Predicted nanobody binding to a cyclic nucleotide-binding domain-containing protein

The target is the cyclic nucleotide-binding domain-containing protein from Nitrospirota.

Target sequence: MRRIAVKETYKDGQVIFKESSYGEGTYVILSGKVHIVKKVKNVDLVIATLEKGDYFGEMSYLDRQPRSASAVAVGDVQCGLLDKNFLEDEINKTSEEFKLILTTLVERLRQTTSQLVSLTAENHILRK

Starting nanobody, numbered sequentially from its first residue: QVQLVESGGGSVQAGGSLRLSCVASGDIFSYYIMGWFRQAPGKEREGVAALTVRTGKTYYADSVKGRFTVSLDNAKNTVYLQMNSLKPEDTALYYCAATRKPSIFPLEPDLMHYWGQGTQVTVSA

The predicted pose of the binder on its target:
């Protein structure tokens, strides 16, 4: 069973997907690094730096909401786009009750991330 | 420093058997996935057989299911590949590889972080 549908390459600074865009692709980093970035007012905050073997984009796949952050290549990056049939097959092995637990956790993670970003942006302004 | 050292390669006639060994430096339980990969002349490197170290769950490429068995000997820090019913198509340079990162892609070469030097397996008709 194929688990990676396609391999994609990105150059330094290239945006893999943008915050608030629609898309459910889930990626794994095969080489290079990716910044997860949220914009608050005039400030782009790097909220995570991901490397080979890390996954991203999974929250939009799980809860079917827009991208919570932008994913931006740091240097030359190769990613694998996960095969949707493979992901759906794996998720469908779980109960509806477990899927509800997962969706609840994703929702709480979005809320916590939003709170952290707001506090970080506030501290950035106060540190002048 | 991580070292993976393969042995057990060689020449065998079709229908024969070989057992490959991979001795890992350090604590084998520090790895999440260990496995066997191969590259035939003119082809891309491909996953053959792998296991999740802590659970022992195994994964096989369709082309080797029923013929190859991957196993782990914790006491010897060694992963084995038992290859039975060998075919000329199994001729390749066989690599031991590993990652310490959790992964749902146990047979994906691009996600392995550590590689051995390879051991040649040649299967004659």
């Amino acid at each position: 069973m194929r688990r990676i549908a396609v391999k994609e390459t990105y150059k330094d600074g290239q945006v893999i997907f943008k915050e608030s865009s629609y898309g459910e692709g889930t990626y794994v980093i095969l080489s290079g690094k990716v910044h997860i970035v949220k914009k608050v007012k005039n400030v782009d905050l790097v909220i995570a730096t991901l490397e080979k073997g890390d996954y991203f984009g999974e929250m939009s796949y799980l809860d079917r909401q827009p991208r919570s952050a932008s994913a931006v290549a740091v240097g030359d990056v190769q990613c694998g786009l996960l095969d949707k049939n493979f992901l759906e097959d794996e998720i469908n092995k779980t109960s509806e009750e477990f899927k509800l637990i997962l969706t609840t956790l994703v929702e709480r993670l979005r809320q916590t991330t939003s709170q952290l970003v707001s506090l970080t942006a506030e501290n950035h302004i106060l540190r002048k | 420093q991580v070292q993976l050292v393969e042995s057990g390669g060689g020449s065998v006639q079709a229908g024969g058997s070989l057992r490959l060994s991979c001795v890992a430096s350090g604590d084998i339980f520090s790895y999440y996935i260990m496995g066997w990969f191969r590259q035939a002349p003119g082809k891309e490197r491909e996953g053959v057989a792998a296991l999740t170290v802590r659970t022992g769950k195994t994964y096989y490429a369709d082309s080797v299911k029923g013929r190859f068995t991957v196993s782990l000997d914790n006491a010897k820090n060694t992963v084995y590949l038992q290859m039975n019913s060998l075919k000329p198509e199994d001729t390749a340079l066989y690599y031991c590889a590993a990652t310490r990162k959790p992964s749902i892609f146990p047979l994906e070469p691009d996600l392995m972080h550590y590689w051995g030097q390879g051991t040649q397996v040649t299967v004659s008709a």

Structures and outcomes alike are computed, not measured: each effect on binding is a call based on how a structure prediction model scored the interface.

Answer with up, down, or flat: how does the p.Ile104Glu/p.Asp110Phe mutant, two changes in CDR3 of the starting design, affect predicted binding?

Result: Down, by a large predicted margin, so the starting design remains the best design so far. There, the backbone of Ile104 hydrogen-bonds to the target's Arg3 and Tyr55, and its side chain rests on Tyr55 and Phe86. Asp110 forms a salt bridge with Lys7 and touches Leu30. The mutant has no reliable predicted arrangement, so its new contacts can't be read. One likely reason is that Glu104 puts a charge where a greasy side chain had met two aromatic rings, but the changes were made together.

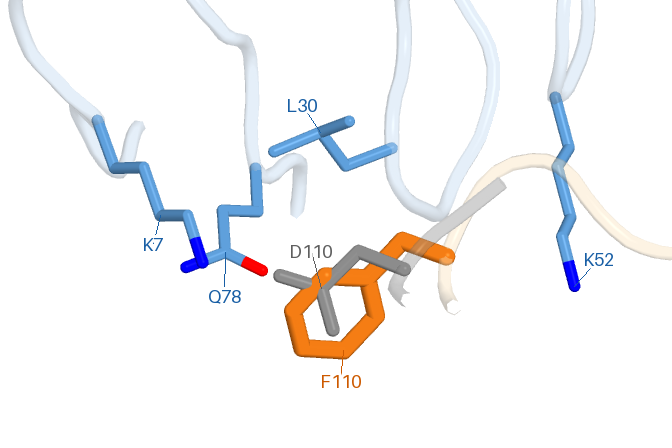
Close-up of p.Asp110Phe, with the old side chain gray, the new one orange, and target residues Lys7, Leu30, Lys52 and Gln78 blue. The close-ups each come from a single predicted structure, whose polar contacts are dashed; the text follows the consensus of the predictions, so the two can differ.

Is the p.Tyr59Trp mutant, a change in CDR2, an improvement over the best design so far for binding the target?

Result: No, it is predicted to be on par, and the change is not kept. Tyr59 only grazes the target's Arg3, and Trp59 does the same. Swapping one aromatic ring for a larger one probably matters little where contact is this slight.

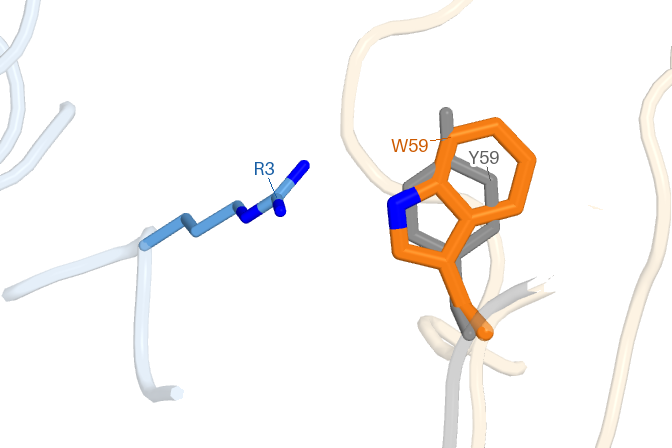
Close-up of p.Tyr59Trp beside target residue Arg3.

If you tried p.Met34Ala, in CDR1, what outcome for binding would you anticipate?

Result: Essentially no change is predicted, and Met34 stays. Neither Met34 nor Ala34 holds a steady contact with the target, so trimming this side chain probably removes nothing from the interface.

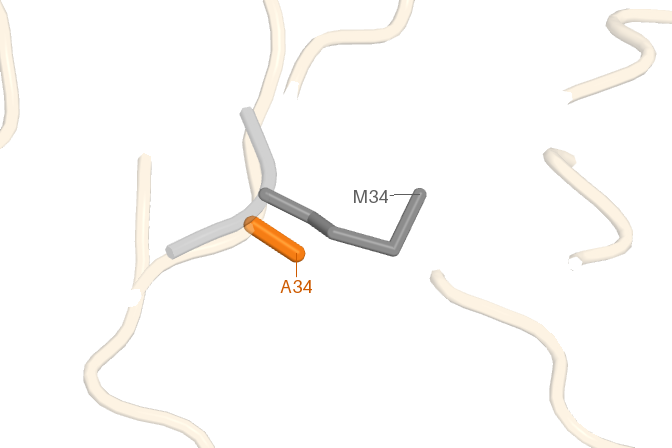
Close-up of p.Met34Ala, with no target residue close enough to be drawn.

Up, down, or flat: how does the CDR3 mutant p.Ile104Leu/p.Asp110Gln affect predicted binding?

Result: Up, a plain predicted improvement, and both changes are carried forward. Leu104 keeps the backbone hydrogen bonds to Arg3 and Tyr55 and the packing on Tyr55, though not the contact with Phe86. Gln110 gives up the salt bridge but hydrogen-bonds to Lys7 and Gln78, still touches Leu30, and adds a backbone hydrogen bond to Lys52. A neutral polar side chain plausibly suits this mixed patch, but the gain can't be assigned to either change.

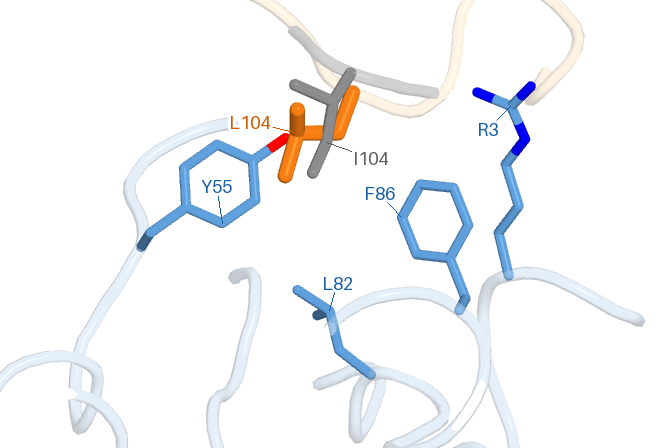
Close-up of p.Ile104Leu near target residues Arg3, Tyr55, Leu82 and Phe86.

Is the p.Ser103Pro/p.Gln110Glu mutant, again in CDR3, an improvement over the best design so far?

Result: No, it is predicted to be a step backward, and Ser103 and Gln110 stay. Glu110 regains a salt bridge with Lys7 but loses the hydrogen bond to Gln78. Residue 103 merely brushes Tyr55 either way. Elsewhere, Leu104 loses its backbone bond to Arg3, and Phe105 leaves Val28 and Tyr55. The restored charge pair evidently does not make up for the rest, though the two changes can't be separated.

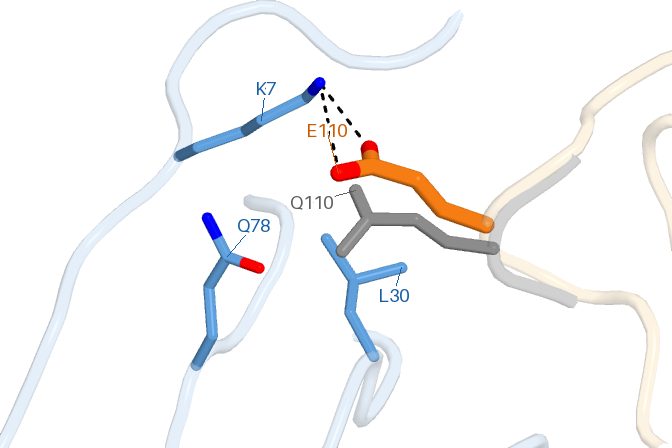
Close-up of p.Gln110Glu near target residues Lys7, Leu30 and Gln78.

If you tried p.Lys101Arg/p.Leu111Ser in CDR3, what outcome for binding would you anticipate?

Result: A large decline is predicted, so neither change is kept. Lys101 had packed against Lys52 and Gly53 and paired with the acidic Asp54, while Leu111 had packed on Val28 and Leu30. No trustworthy pose emerges for the mutant. Arg keeps the positive charge, so the small, polar Ser111 may be the greater problem, but this pair can't prove it.

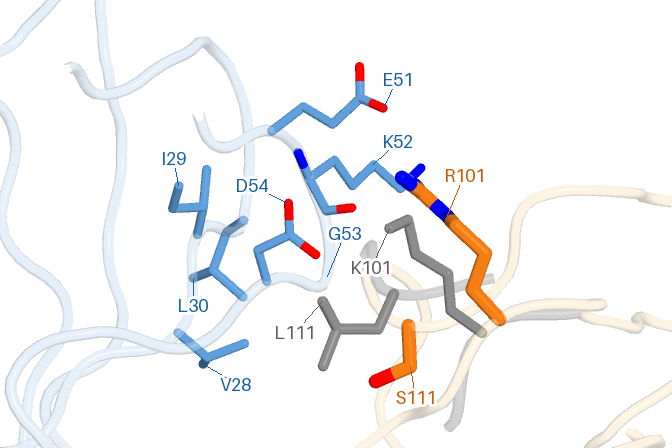
Close-up of p.Lys101Arg/p.Leu111Ser laid onto the earlier design's pose, near target residues including Leu30, Lys52, Gly53 and Asp54.

Up, down, or flat: how does p.Leu111Tyr, a single CDR3 change, affect predicted binding?

Result: Down, by a large predicted margin, and Leu111 stays. This Leu sits against the target's Val28 and Leu30, and the model finds no dependable placement for Tyr111. Tyr is bulkier and carries a polar group, so it probably fits this greasy spot poorly.

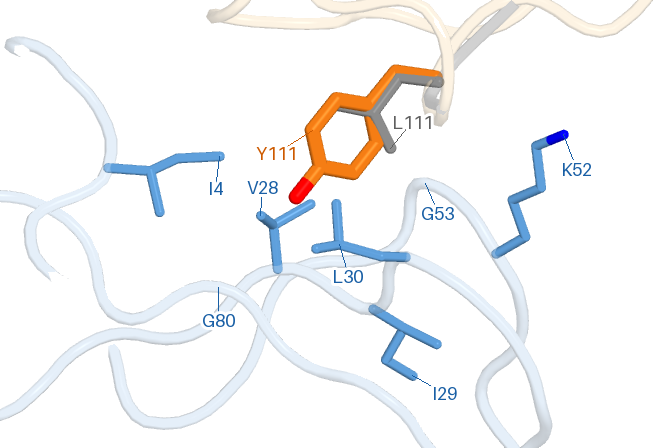
Close-up of p.Leu111Tyr laid onto the earlier design's pose, near target residues including Val28, Leu30 and Lys52.

Is the CDR3 mutant p.Phe105Glu/p.Met112Glu an improvement over the best design so far?

Result: No, it is a large predicted step backward, and both changes are dropped. Phe105 had touched Arg3, Ile4, Val28, Tyr55 and Leu82, and the backbone of Met112 had bonded to Lys52. The mutant's pose is too uncertain to interpret. Glu105 could in principle attract Arg3, but it would also bring charge to a largely greasy surface, a plausible part of the loss.

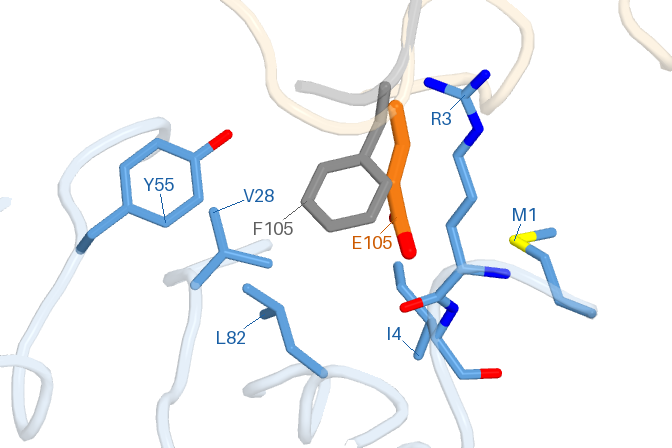
Close-up of p.Phe105Glu laid onto the earlier design's pose, near target residues including Arg3, Ile4, Val28, Tyr55 and Leu82.

If you tried p.Phe105Val alone, what outcome for binding would you anticipate?

Result: A large improvement is predicted, and Val105 is carried forward. Val105 touches only Arg3 and Ile4, fewer residues than Phe105 did. In exchange, the binder's Tyr59 and Pro106 now pack on Arg3, and Glu108 reaches Ile4. The smaller side chain may let these neighbors come closer.

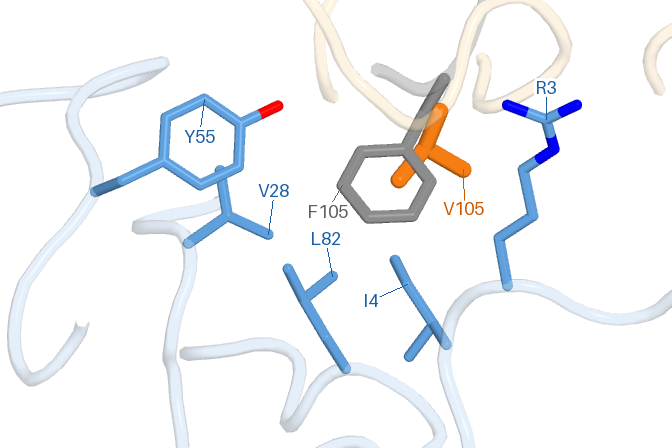
Close-up of p.Phe105Val near target residues Arg3, Ile4, Val28, Tyr55 and Leu82.

Up, down, or flat: how does the CDR3 mutant p.Leu104Phe/p.Leu111Ile affect predicted binding?

Result: Down, a plain predicted loss, and both Leu residues stay. Phe104 keeps its backbone bonds and its contacts with Tyr55 and Phe86, and adds Leu82. Ile111, however, touches Gly53 instead of Val28 and Leu30, and Gln110 loses its backbone bond to Lys52. The lost greasy contacts at 111 may outweigh the gain at 104, but the changes came as a pair.

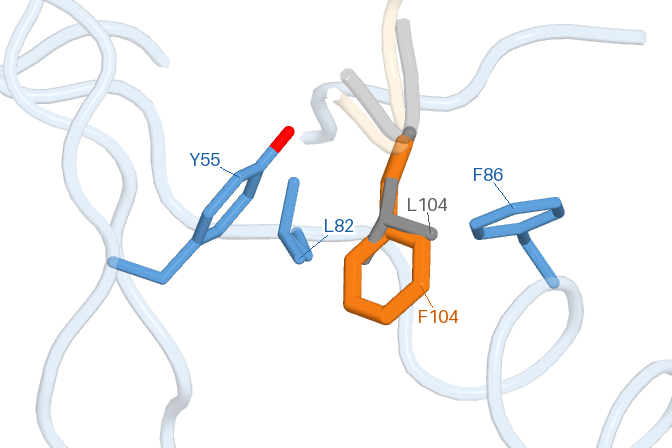
Close-up of p.Leu104Phe near target residues Tyr55, Leu82 and Phe86.

Is the p.Gln110Leu/p.His113Phe mutant, both changes in CDR3, an improvement over the best design so far?

Result: Yes, a plain predicted improvement, and both changes are carried forward. Leu110 gives up hydrogen bonds to Lys7 and Gln78 but keeps Leu30 and the backbone bond to Lys52. Phe113 still packs on Lys52, and the side chain of Lys101 now bonds to the backbone of Lys52. Leu plausibly suits Leu30 well, while Glu108 still pairs with Lys7. Neither change can claim the gain alone.

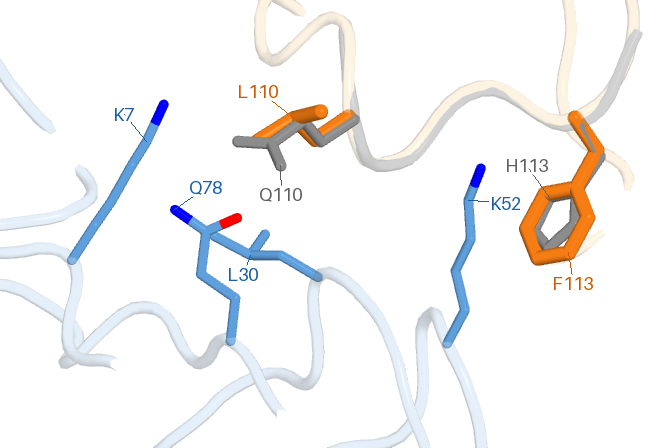
Close-up of p.Gln110Leu/p.His113Phe near target residues Lys7, Leu30, Lys52 and Gln78.

If you tried p.Leu110Phe/p.Met112Ile in CDR3, what outcome for binding would you anticipate?

Result: A large decline is predicted, and neither change is kept. Leu110 had packed on Leu30, and both residues had bonded to Lys52 through their backbones. With no confident arrangement to inspect, the cause stays open; the bulk of Phe110 is one candidate.

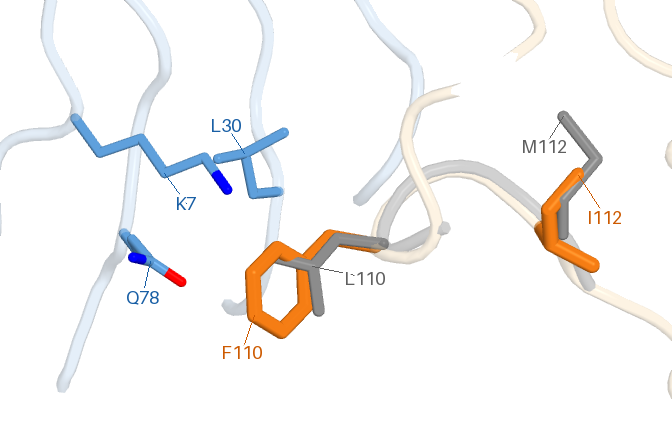
Close-up of p.Leu110Phe/p.Met112Ile near target residues Lys7, Leu30 and Gln78.

Up, down, or flat: how does p.Leu110Pro, on its own, affect predicted binding?

Result: Down, by a large predicted margin, and Leu110 stays. Pro110 itself retains the packing on Leu30 and the backbone bond to Lys52. The losses lie elsewhere: Lys101 leaves Gly53, Leu104 leaves Phe86, and Met112 loses its backbone bond to Lys52. The binder's Lys57 also comes near Arg3, a like charge. Pro is unusually rigid, so it may disturb the loop around it.

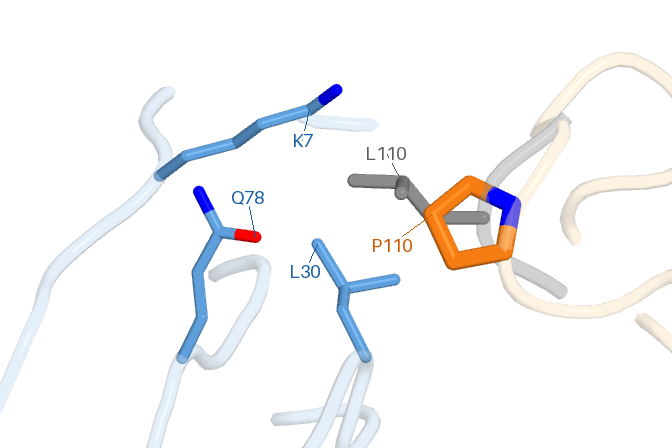
Close-up of p.Leu110Pro near target residues Lys7, Leu30 and Gln78.

Is the single CDR3 change p.Leu104Gln an improvement over the best design so far?

Result: No, it is a large predicted step backward, and Leu104 stays. Leu104 packs on Tyr55 and Phe86 while its backbone bonds to Arg3 and Tyr55. The model gives no firm pose for Gln104. Its polar side chain is probably a poor substitute for Leu beside those rings.

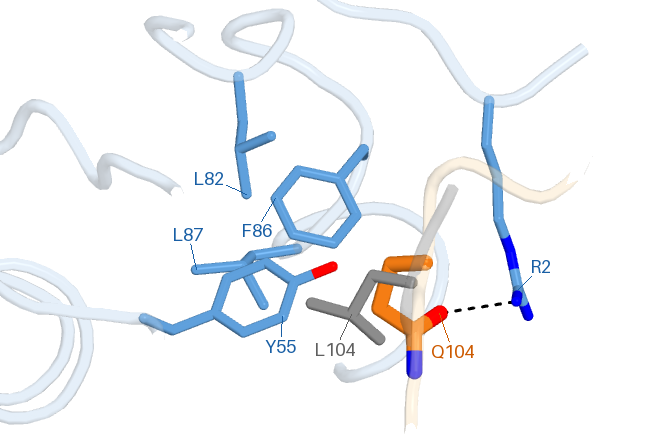
Close-up of p.Leu104Gln near target residues including Tyr55, Leu82 and Phe86.

If you tried p.Lys101Ser/p.Pro106Trp in CDR3, what outcome for binding would you anticipate?

Result: A large decline is predicted, and both original residues stay. Lys101 holds Asp54 by a salt bridge, bonds to the backbone of Lys52 and touches Gly53; Pro106 packs on Arg3. The mutant's placement is unreliable. Ser has no charge to offer Asp54, a likely contributor, though the much larger Trp106 may also matter.

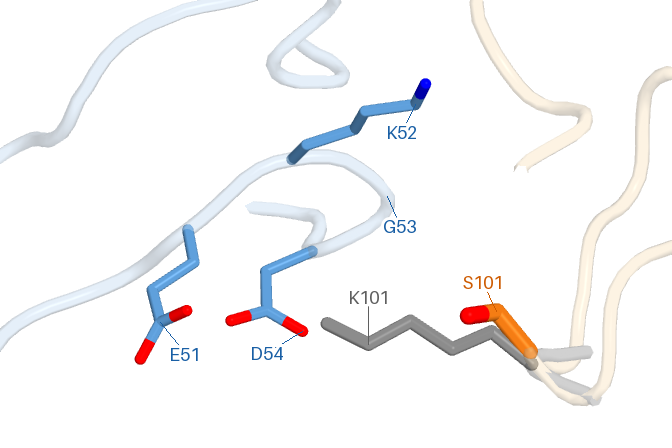
Close-up of p.Lys101Ser laid onto the earlier design's pose, near target residues Glu51, Lys52, Gly53 and Asp54.

Up, down, or flat: how does the CDR3 mutant p.Glu108Val/p.Phe113Trp affect predicted binding?

Result: Down, by a large predicted margin, and neither change is kept. Glu108 pairs with Lys7 and touches Ile4, while Phe113 packs on Lys52. No clear pose is available for the mutant. Val cannot form the salt bridge with Lys7, which probably hurts, but the share due to Trp113 is unknown.

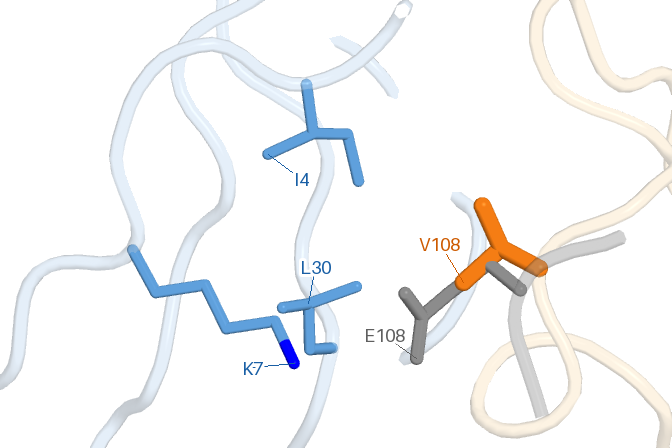
Close-up of p.Glu108Val near target residues Ile4, Lys7 and Leu30.

Is the p.Tyr59Gln/p.Lys101Phe mutant, one change in CDR2 and one in CDR3, an improvement over the best design so far?

Result: No, it is a large predicted step backward, and Tyr59 and Lys101 stay. Tyr59 now packs on Arg3, and Lys101 still holds Asp54, Gly53 and the backbone of Lys52. The mutant's contacts can't be resolved. Phe101 lacks the charge that pairs with Asp54, a likely part of the loss, but Gln59 may share the blame.

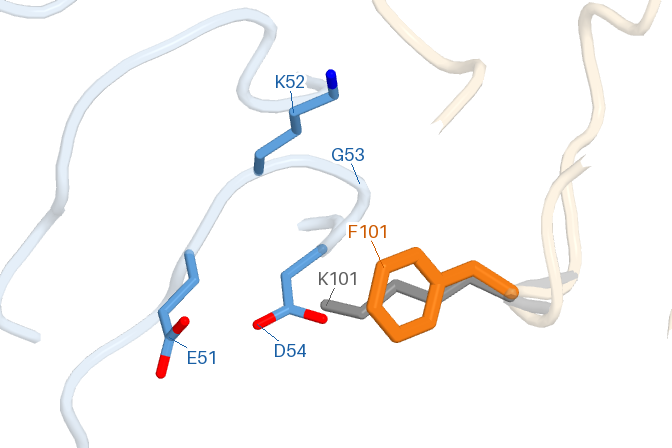
Close-up of p.Lys101Phe laid onto the earlier design's pose, near target residues Glu51, Lys52, Gly53 and Asp54.

If you tried p.Val105Phe/p.Leu110Glu in CDR3, what outcome for binding would you anticipate?

Result: A large decline is predicted, and Val105 and Leu110 stay. Phe105 regains Val28, Tyr55 and Leu82, and Glu110 adds a salt bridge with Lys7. Yet Tyr59 and Pro106 both lose their packing on Arg3. The larger Phe may crowd out these neighbors, though Glu110 could contribute too.

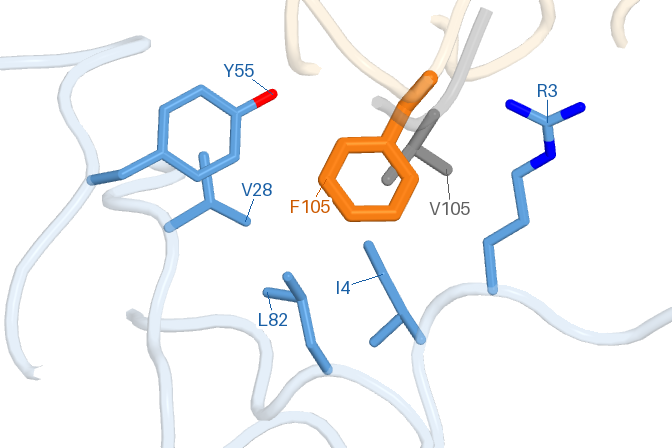
Close-up of p.Val105Phe near target residues Arg3, Ile4, Val28, Tyr55 and Leu82.

The overall best is the p.Gln110Leu/p.His113Phe mutant, which differs from the start by p.Ile104Leu/p.Phe105Val/p.Asp110Leu/p.His113Phe and is predicted to bind far better.

Final nanobody sequence: QVQLVESGGGSVQAGGSLRLSCVASGDIFSYYIMGWFRQAPGKEREGVAALTVRTGKTYYADSVKGRFTVSLDNAKNTVYLQMNSLKPEDTALYYCAATRKPSLVPLEPLLMFYWGQGTQVTVSA

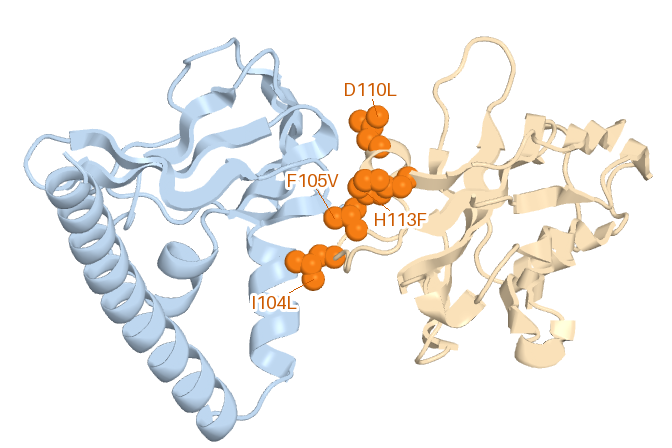
The whole final complex, with the target pale blue, the binder pale orange, and the side chains that differ from the start shown as orange spheres.

What does this target want from a binder? The predictions favor a CDR3 that carries most of the interface, with greasy side chains at its core and charges at chosen points. Position 104 favors Leu, beside Tyr55 and Phe86; Gln alone costs a lot. Position 105 favors the compact Val, which leaves Tyr59 and Pro106 packed on Arg3. Position 111 favors Leu against Val28 and Leu30; Tyr alone is costly, and Ser and Ile fall only in pairs.

Position 110 accepts Asp, Gln or Leu, with Leu in the best design; Pro alone is harmful, and Phe and Glu look doubtful, though tested only in pairs. Lys101 suits Asp54 and Glu108 suits Lys7, but their replacements, too, were always paired with another change. An aromatic side chain at 113 can pack on Lys52: Phe is in the best design, while Trp is unresolved. Position 34 appears free to vary. Above all, the predictions warn against polar or bulky side chains in the greasy spots, and against judging a change by its number of contacts alone.